Substitutions in a minibinder against a bacterial molybdopterin dinucleotide-binding domain-containing protein

Target sequence: MNPLGGEKSSPIPIVIITYKDLFLWAARYKSVSDVDYERRAAQISLSADDLKSLGIDDSAQVRLANEFGSIVVQAKLDPRCPKGFGFMPRSRLTNRLTNYDPTRAKNPNFKRIEVTVEPVS

Starting binder sequence: GSVEYEFRVSDDFYARARVENGYLNIEVREDGRTRSVSIPVSEFGFDLESDYDEEFWNDIIGFILQGFDEDATEEDIQEALENVRIILR

The predicted pose of the binder on its target:
Amino acid sequence: MNPLGGEKSSPIPIVIITYKDLFLWAARYKSVSDVDYERRAAQISLSADDLKSLGIDDSAQVRLANEFGSIVVQAKLDPRCPKGFGFMPRSRLTNRLTNYDPTRAKNPNFKRIEVTVEPVS
Amino acid sequence: GSVEYEFRVSDDFYARARVENGYLNIEVREDGRTRSVSIPVSEFGFDLESDYDEEFWNDIIGFILQGFDEDATEEDIQEALENVRIILR
């Protein structure tokens, strides 16, 4: 039978620092397929310490979640990223982890987003 | 001279970065409006003059611009600068 029941790591808290990705930002002015947009947007940079705590390599999928929602993205190692933080481009995906409201004339820029992170696979 | 970098999509959508006289100057054109920001290089604690590639410049511009919305408060600007320091060191 499956021996793995107690082996999984707990979700870890991460503060996502967002940035404006110039390619995603420029997508307003040129045709970009939904696949290409999501591939670029659906990544989170994490520290080596946090990848180790999660028991994953870079390129593994992780679930990011908070009270507003959850998304699945690909983790990657970034040597510049401190433990407890993650870097992500601001996008339609990160909006799902916030109280973003598209009917509002102005939304906050959501420079930092608090989430828990856990492996998907 | 000075270090210059430009990301240009059109005459109505571009970002320029220039390091000159100890300042990082960023000019952005979007939606019929041009805005700029000037930040002392000393606030970053590193040398911006030579070996950085296009991807590095895109990252710097992207973190700075995240904090410089039209209605940004002084607190928003300081938070963005702190975030830039984290990504750069």

Every structure described here, and every gain, loss or neutral effect, was computed rather than measured.

1. In the Glu30→Asn mutant, the binder's predicted hold on the target was weaker. Glu30, on the binder's third strand, had formed a salt bridge with target Arg28 and both packed against and hydrogen-bonded to target Trp25. Losing the negative charge was a plausible cause, but the mutant could not be placed reliably on the target. The starting design remained the template.

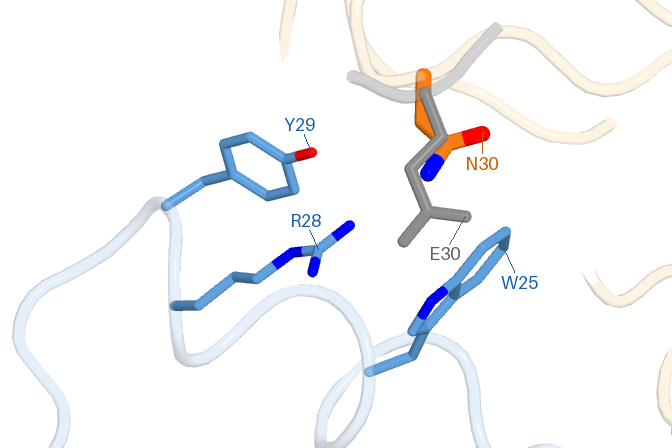
Glu30→Asn with target Trp25, Arg28 and Tyr29, showing the old side chain in gray, the new one in orange and target residues in blue. Here and below, any dashes link polar atoms that lie close in one sampled model; the text goes by what most predictions agree on, which may be fewer bonds.

2. With Asp71→Glu introduced, the computed affinity fell. Asp71, in a binder loop, had lain against target Lys106 in a salt bridge. Glutamate kept the charge and added one methylene, but the modelled complex was too uncertain to show why that mattered.

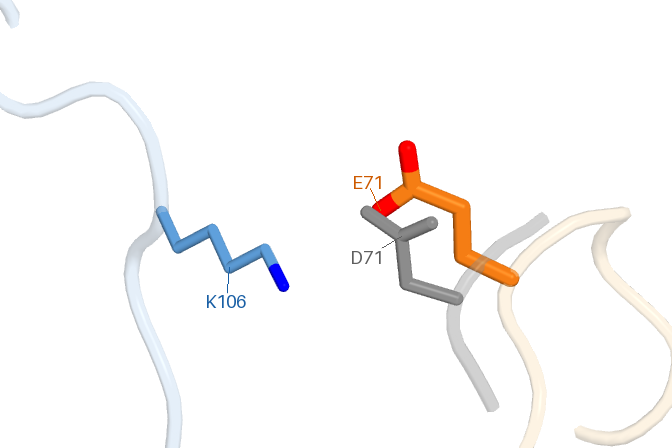
Asp71→Glu with target Lys106.

3. With Ile61→Asn, the predicted affinity dropped. Ile61, in the binder's first helix, had only grazed target Leu22. A polar amide is a poor partner for leucine and is less favorable in a helix, though without a dependable binding arrangement either explanation was tentative.

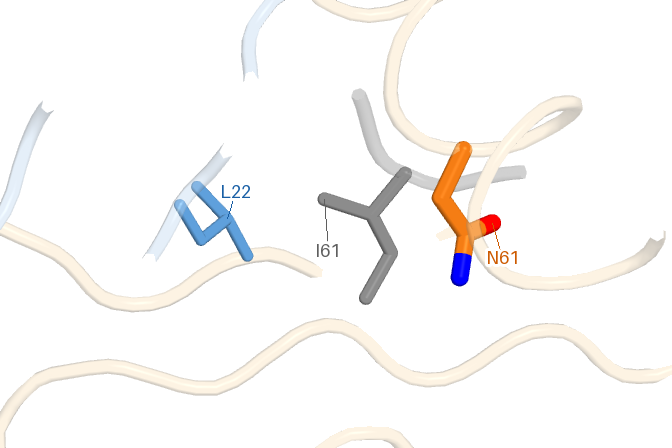
Ile61→Asn with target Leu22.

4. Relative to the template, Asp59→Arg made the modelled interaction much stronger. Asp59, in the first helix, had paired with target Arg80. Arginine instead formed a salt bridge with target Asp78, hydrogen-bonded to Tyr19, and packed against Tyr19 and Phe87. Its long chain and flat, charged tip apparently suited this mix of aromatic and acidic groups. Elsewhere, binder Ala15, Glu54 and Glu55 gained contacts with target Leu22, Phe23 and Arg40, respectively, while salt bridges to target Lys106 and Lys111 were lost. This mutant became the template.

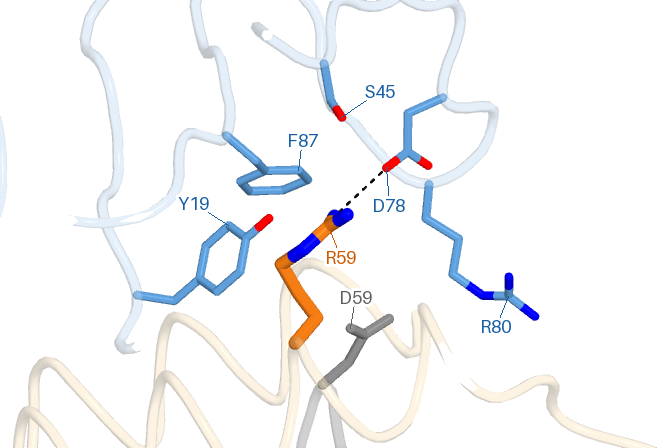
Asp59→Arg with target Tyr19, Ser45, Asp78, Arg80 and Phe87.

5. In the Phe56→Gln mutant, the predicted hold on the target was far weaker. Both side chains packed against target Arg80 from the binder's first helix, but glutamine lacked the aromatic face that can interact favorably with a guanidinium group. Binder Phe63 also lost touch with target Phe87, so the ring may have supported neighboring packing.

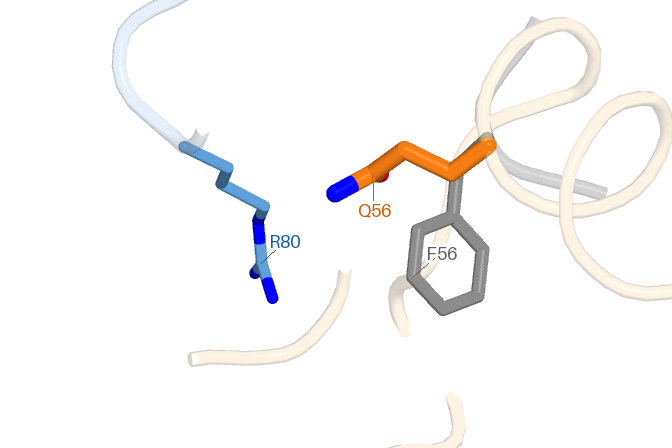
Phe56→Gln with target Arg80.

6. With Ile87→Phe introduced into the binder's second helix, the computed affinity held roughly steady. Isoleucine had packed on the target's Phe87 and made a backbone hydrogen bond to target Arg80. The new ring lay against both residues without that bond, apparently an even exchange, and the template was retained.

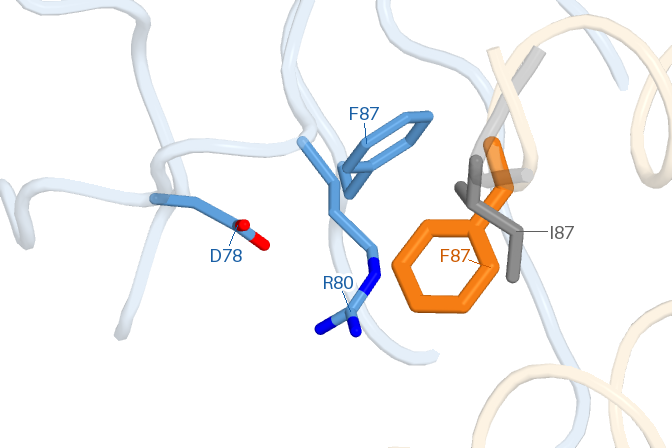
Binder Ile87→Phe with target Asp78, Arg80 and Phe87.

7. With Arg59→Glu, the predicted affinity fell sharply. Glutamate still touched target Tyr19, but lost the hydrogen bond to it and the packing on target Phe87. It also put a negative charge beside target Asp78, replacing a salt bridge with likely repulsion. Both acids tried here had thus fared much worse than arginine.

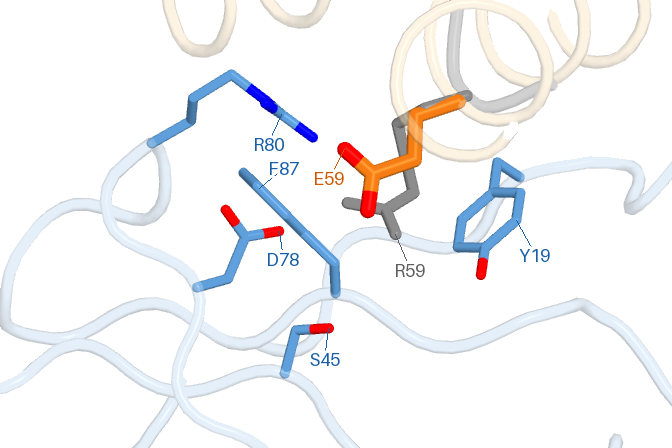
Arg59→Glu with target Tyr19, Ser45, Asp78, Arg80 and Phe87.

8. Relative to the template, Ala15→Gly made the modelled interaction much weaker. The alanine methyl, on the binder's second strand, had rested on target Leu22, whereas glycine made no lasting contact. Binder Phe7 and Val28 also lost packing against the same target helix. Removing the methyl probably left a gap and made the strand more flexible.

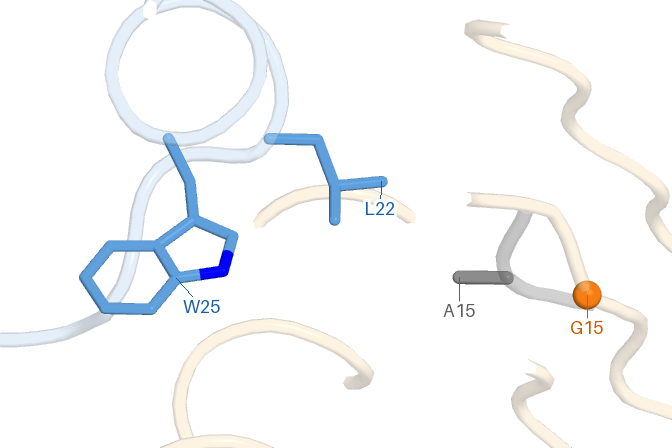
Ala15→Gly with target Leu22 and Trp25.

9. In the Gln66→Lys mutant, the binder's computed hold was far weaker. Gln66, in the first helix, had hydrogen-bonded to both the side chain and backbone of target Thr18 and packed against Phe110 and Lys111. Lysine kept a bond to Thr18 and added bonds to target Asn109, but lost the Thr18 backbone bond and Phe110 contact, and brought its charge near target Arg90. A neutral amide, able to donate and accept hydrogen bonds, seemed better suited to these positive surroundings.

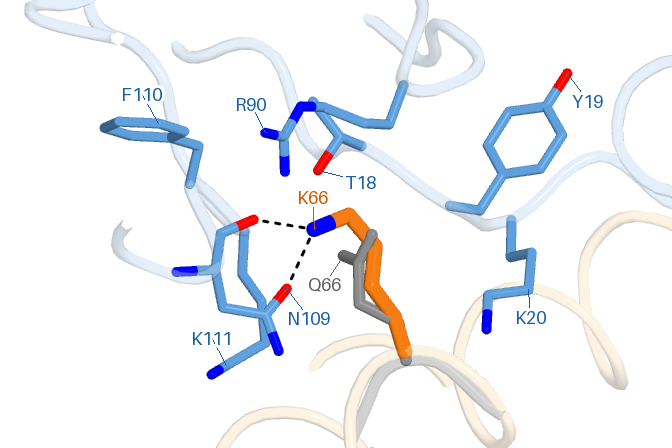
Gln66→Lys with target Thr18, Tyr19, Arg90, Asn109, Phe110 and Lys111.

10. With Glu54→Lys introduced, the predicted affinity declined. Glu54, in the first helix, had packed against target Phe23. Lysine found no steady partner, and binder Leu65 lost contact with target Trp25. The lost packing may have mattered, though no salt bridge at this position accounted for a charge preference.

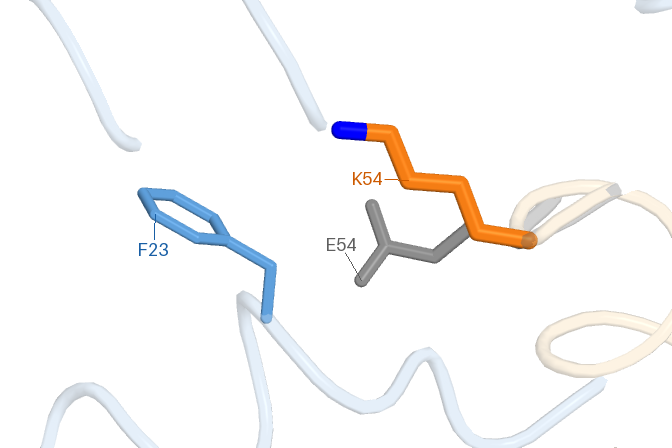
Glu54→Lys with target Phe23.

11. With Ile61→Glu, the modelled affinity dropped steeply. Both side chains packed against target Leu22, so the contacts alone did not explain the loss. Holding a carboxylate against a nonpolar surface was probably costly, consistent with the earlier decline for asparagine.

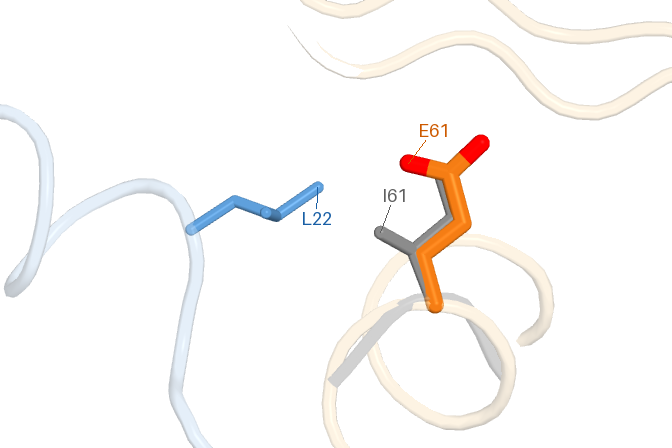
Ile61→Glu with target Leu22.

12. Relative to the template, Ile87→Tyr made the predicted interaction neither appreciably stronger nor weaker. Tyrosine packed on target Arg80 and Phe87 and hydrogen-bonded to Asp78, while the backbone bond to Arg80 disappeared. As with phenylalanine, new contacts brought no net benefit, and isoleucine stayed.

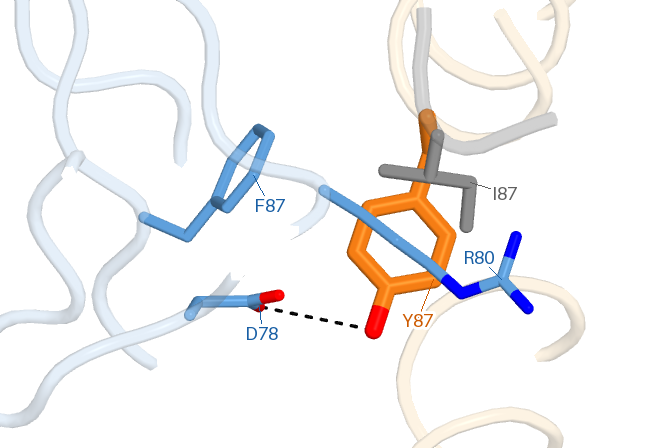
Binder Ile87→Tyr with target Asp78, Arg80 and Phe87.

13. In the Glu30→Asp mutant, the binder's predicted hold was stronger. Aspartate kept the salt bridge with target Arg28, the packing on Trp25 and a hydrogen bond to Tyr29, but gave up the bond to Trp25 and the packing on Tyr29. Binder Val9 and Asp12 now packed on Tyr29. Given the asparagine result, the site seemed to favor a negative charge, with the shorter acid perhaps letting its neighbors settle closer. This mutant, which retained Arg59, became the template.

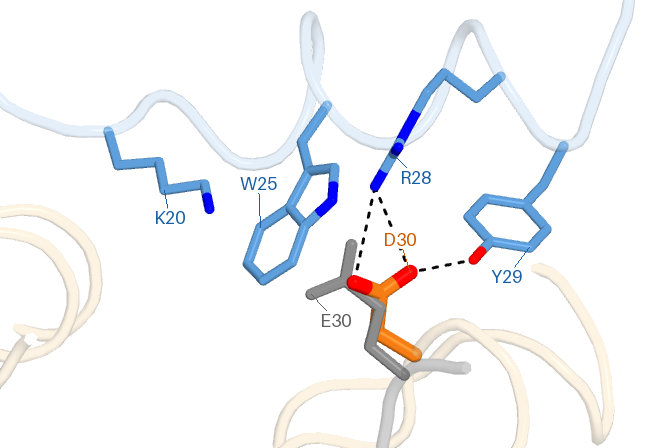
Glu30→Asp with target Lys20, Trp25, Arg28 and Tyr29.

14. With Phe56→Gln introduced into the new template, the computed affinity fell sharply. Glutamine again touched target Arg80, but binder Arg59 lost its packing on target Phe87, and binder Asp30 its salt bridge with Arg28. The repeated loss supported a role for the ring in organizing the interface.

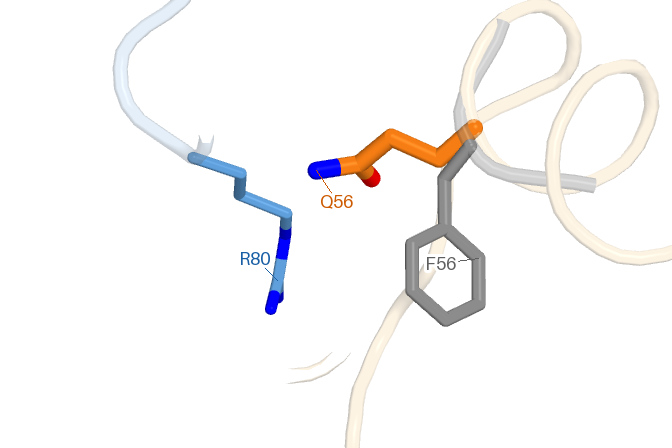
Phe56→Gln with target Arg80.

15. With Ile87→Phe in this template, the predicted affinity fell. The ring again added packing on target Arg80 to the contact with target Phe87, while distant binder Val9 lost contact with target Tyr29. The local contacts did not explain why a previously neutral substitution now carried a cost.

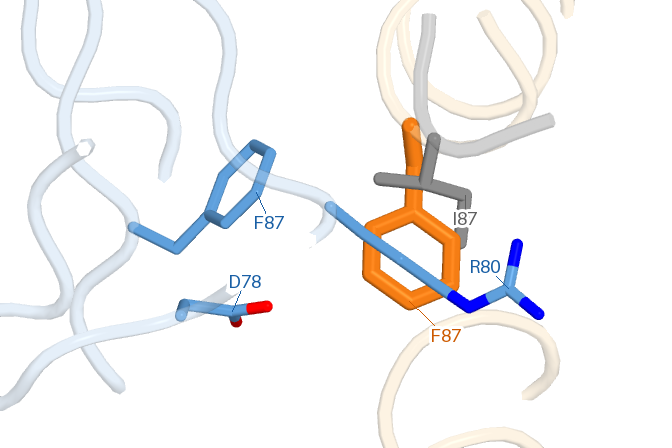
Binder Ile87→Phe with target Asp78, Arg80 and Phe87.

16. Relative to the template, Phe63→Ile left the modelled interaction about as strong. Phe63, in the first helix, had packed on target Ile17, Thr18, Tyr19 and Phe87, whereas isoleucine reached only Ile17. Gains elsewhere, including a salt bridge from binder Glu49 to target Arg80, may have compensated. Phenylalanine was retained.

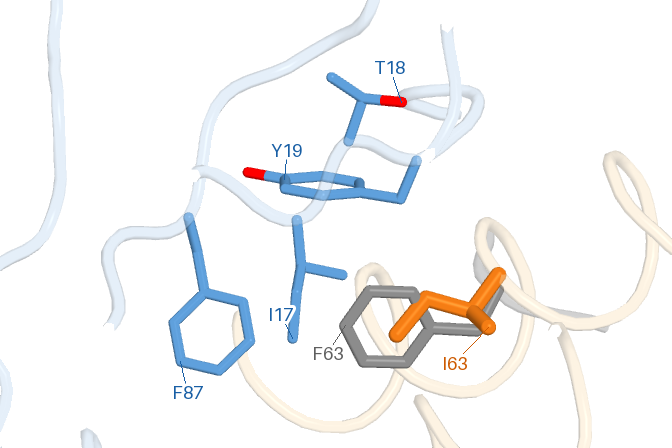
Phe63→Ile with target Ile17, Thr18, Tyr19 and Phe87.

17. In the Glu49→Pro mutant, the predicted hold on the target was weaker. Glu49, in a binder loop, had no persistent target contact in the template, and proline merely brushed target Arg80. The contacts gave little explanation, although proline may have constrained the loop unfavorably.

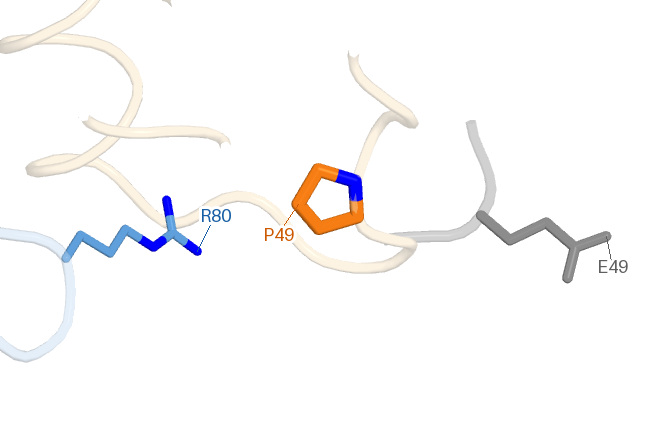
Glu49→Pro with target Arg80, the old binder being superimposed on the new pose.

18. With Asn83→Tyr introduced, the computed affinity decreased. From the second helix, both side chains packed on target Ile17 and hydrogen-bonded to Arg112. The larger ring gained no new partner and may have fitted less comfortably, but the contacts did not establish a cause.

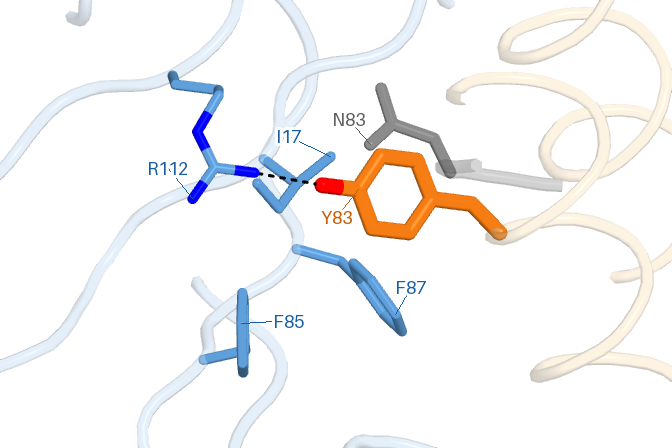
Asn83→Tyr with target Ile17, Phe85, Phe87 and Arg112.

The best design overall was the mutant from trial 13, carrying Asp59→Arg and Glu30→Asp. It was predicted to bind much more strongly than the starting design, and its interface was modelled with confidence.

Final binder sequence: GSVEYEFRVSDDFYARARVENGYLNIEVRDDGRTRSVSIPVSEFGFDLESDYDEEFWNRIIGFILQGFDEDATEEDIQEALENVRIILR

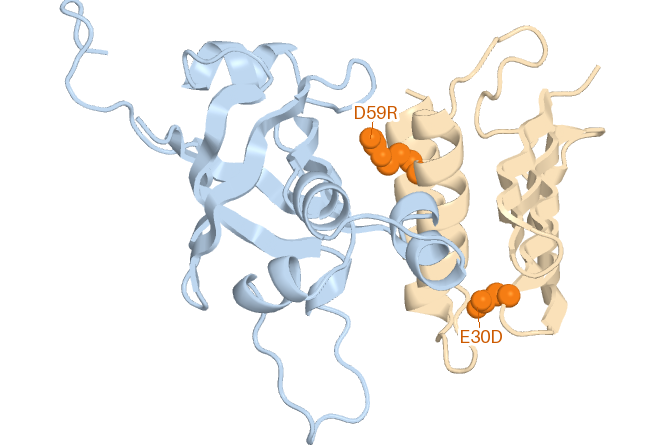
The whole final complex, with the target in pale blue, the binder in pale orange and the side chains that differ from the start as orange spheres.

For this target, the predictions favored arginine at binder position 59, reaching target Asp78, Tyr19 and Phe87, and a short acid at position 30, beside target Arg28, Trp25 and Tyr29. They favored nonpolar side chains at 15 and 61 against target Leu22, an aromatic ring at 56 against target Arg80, and a neutral amide at 66 to bond with target Thr18. Binder Phe7, Phe13, Val28 and Leu65 also packed on the target helix bearing Trp25, although they were never varied.

Position 63 tolerated a smaller hydrophobic residue, while aromatic rings at 87 offered no advantage over isoleucine. The predictions argued most strongly against an acid at 59 or 61, glutamine at 56, glycine at 15 and lysine at 66. They also disfavored lysine at 54, proline at 49 and tyrosine at 83 and, with less structural certainty, asparagine at 30 or 61 and glutamate at 71.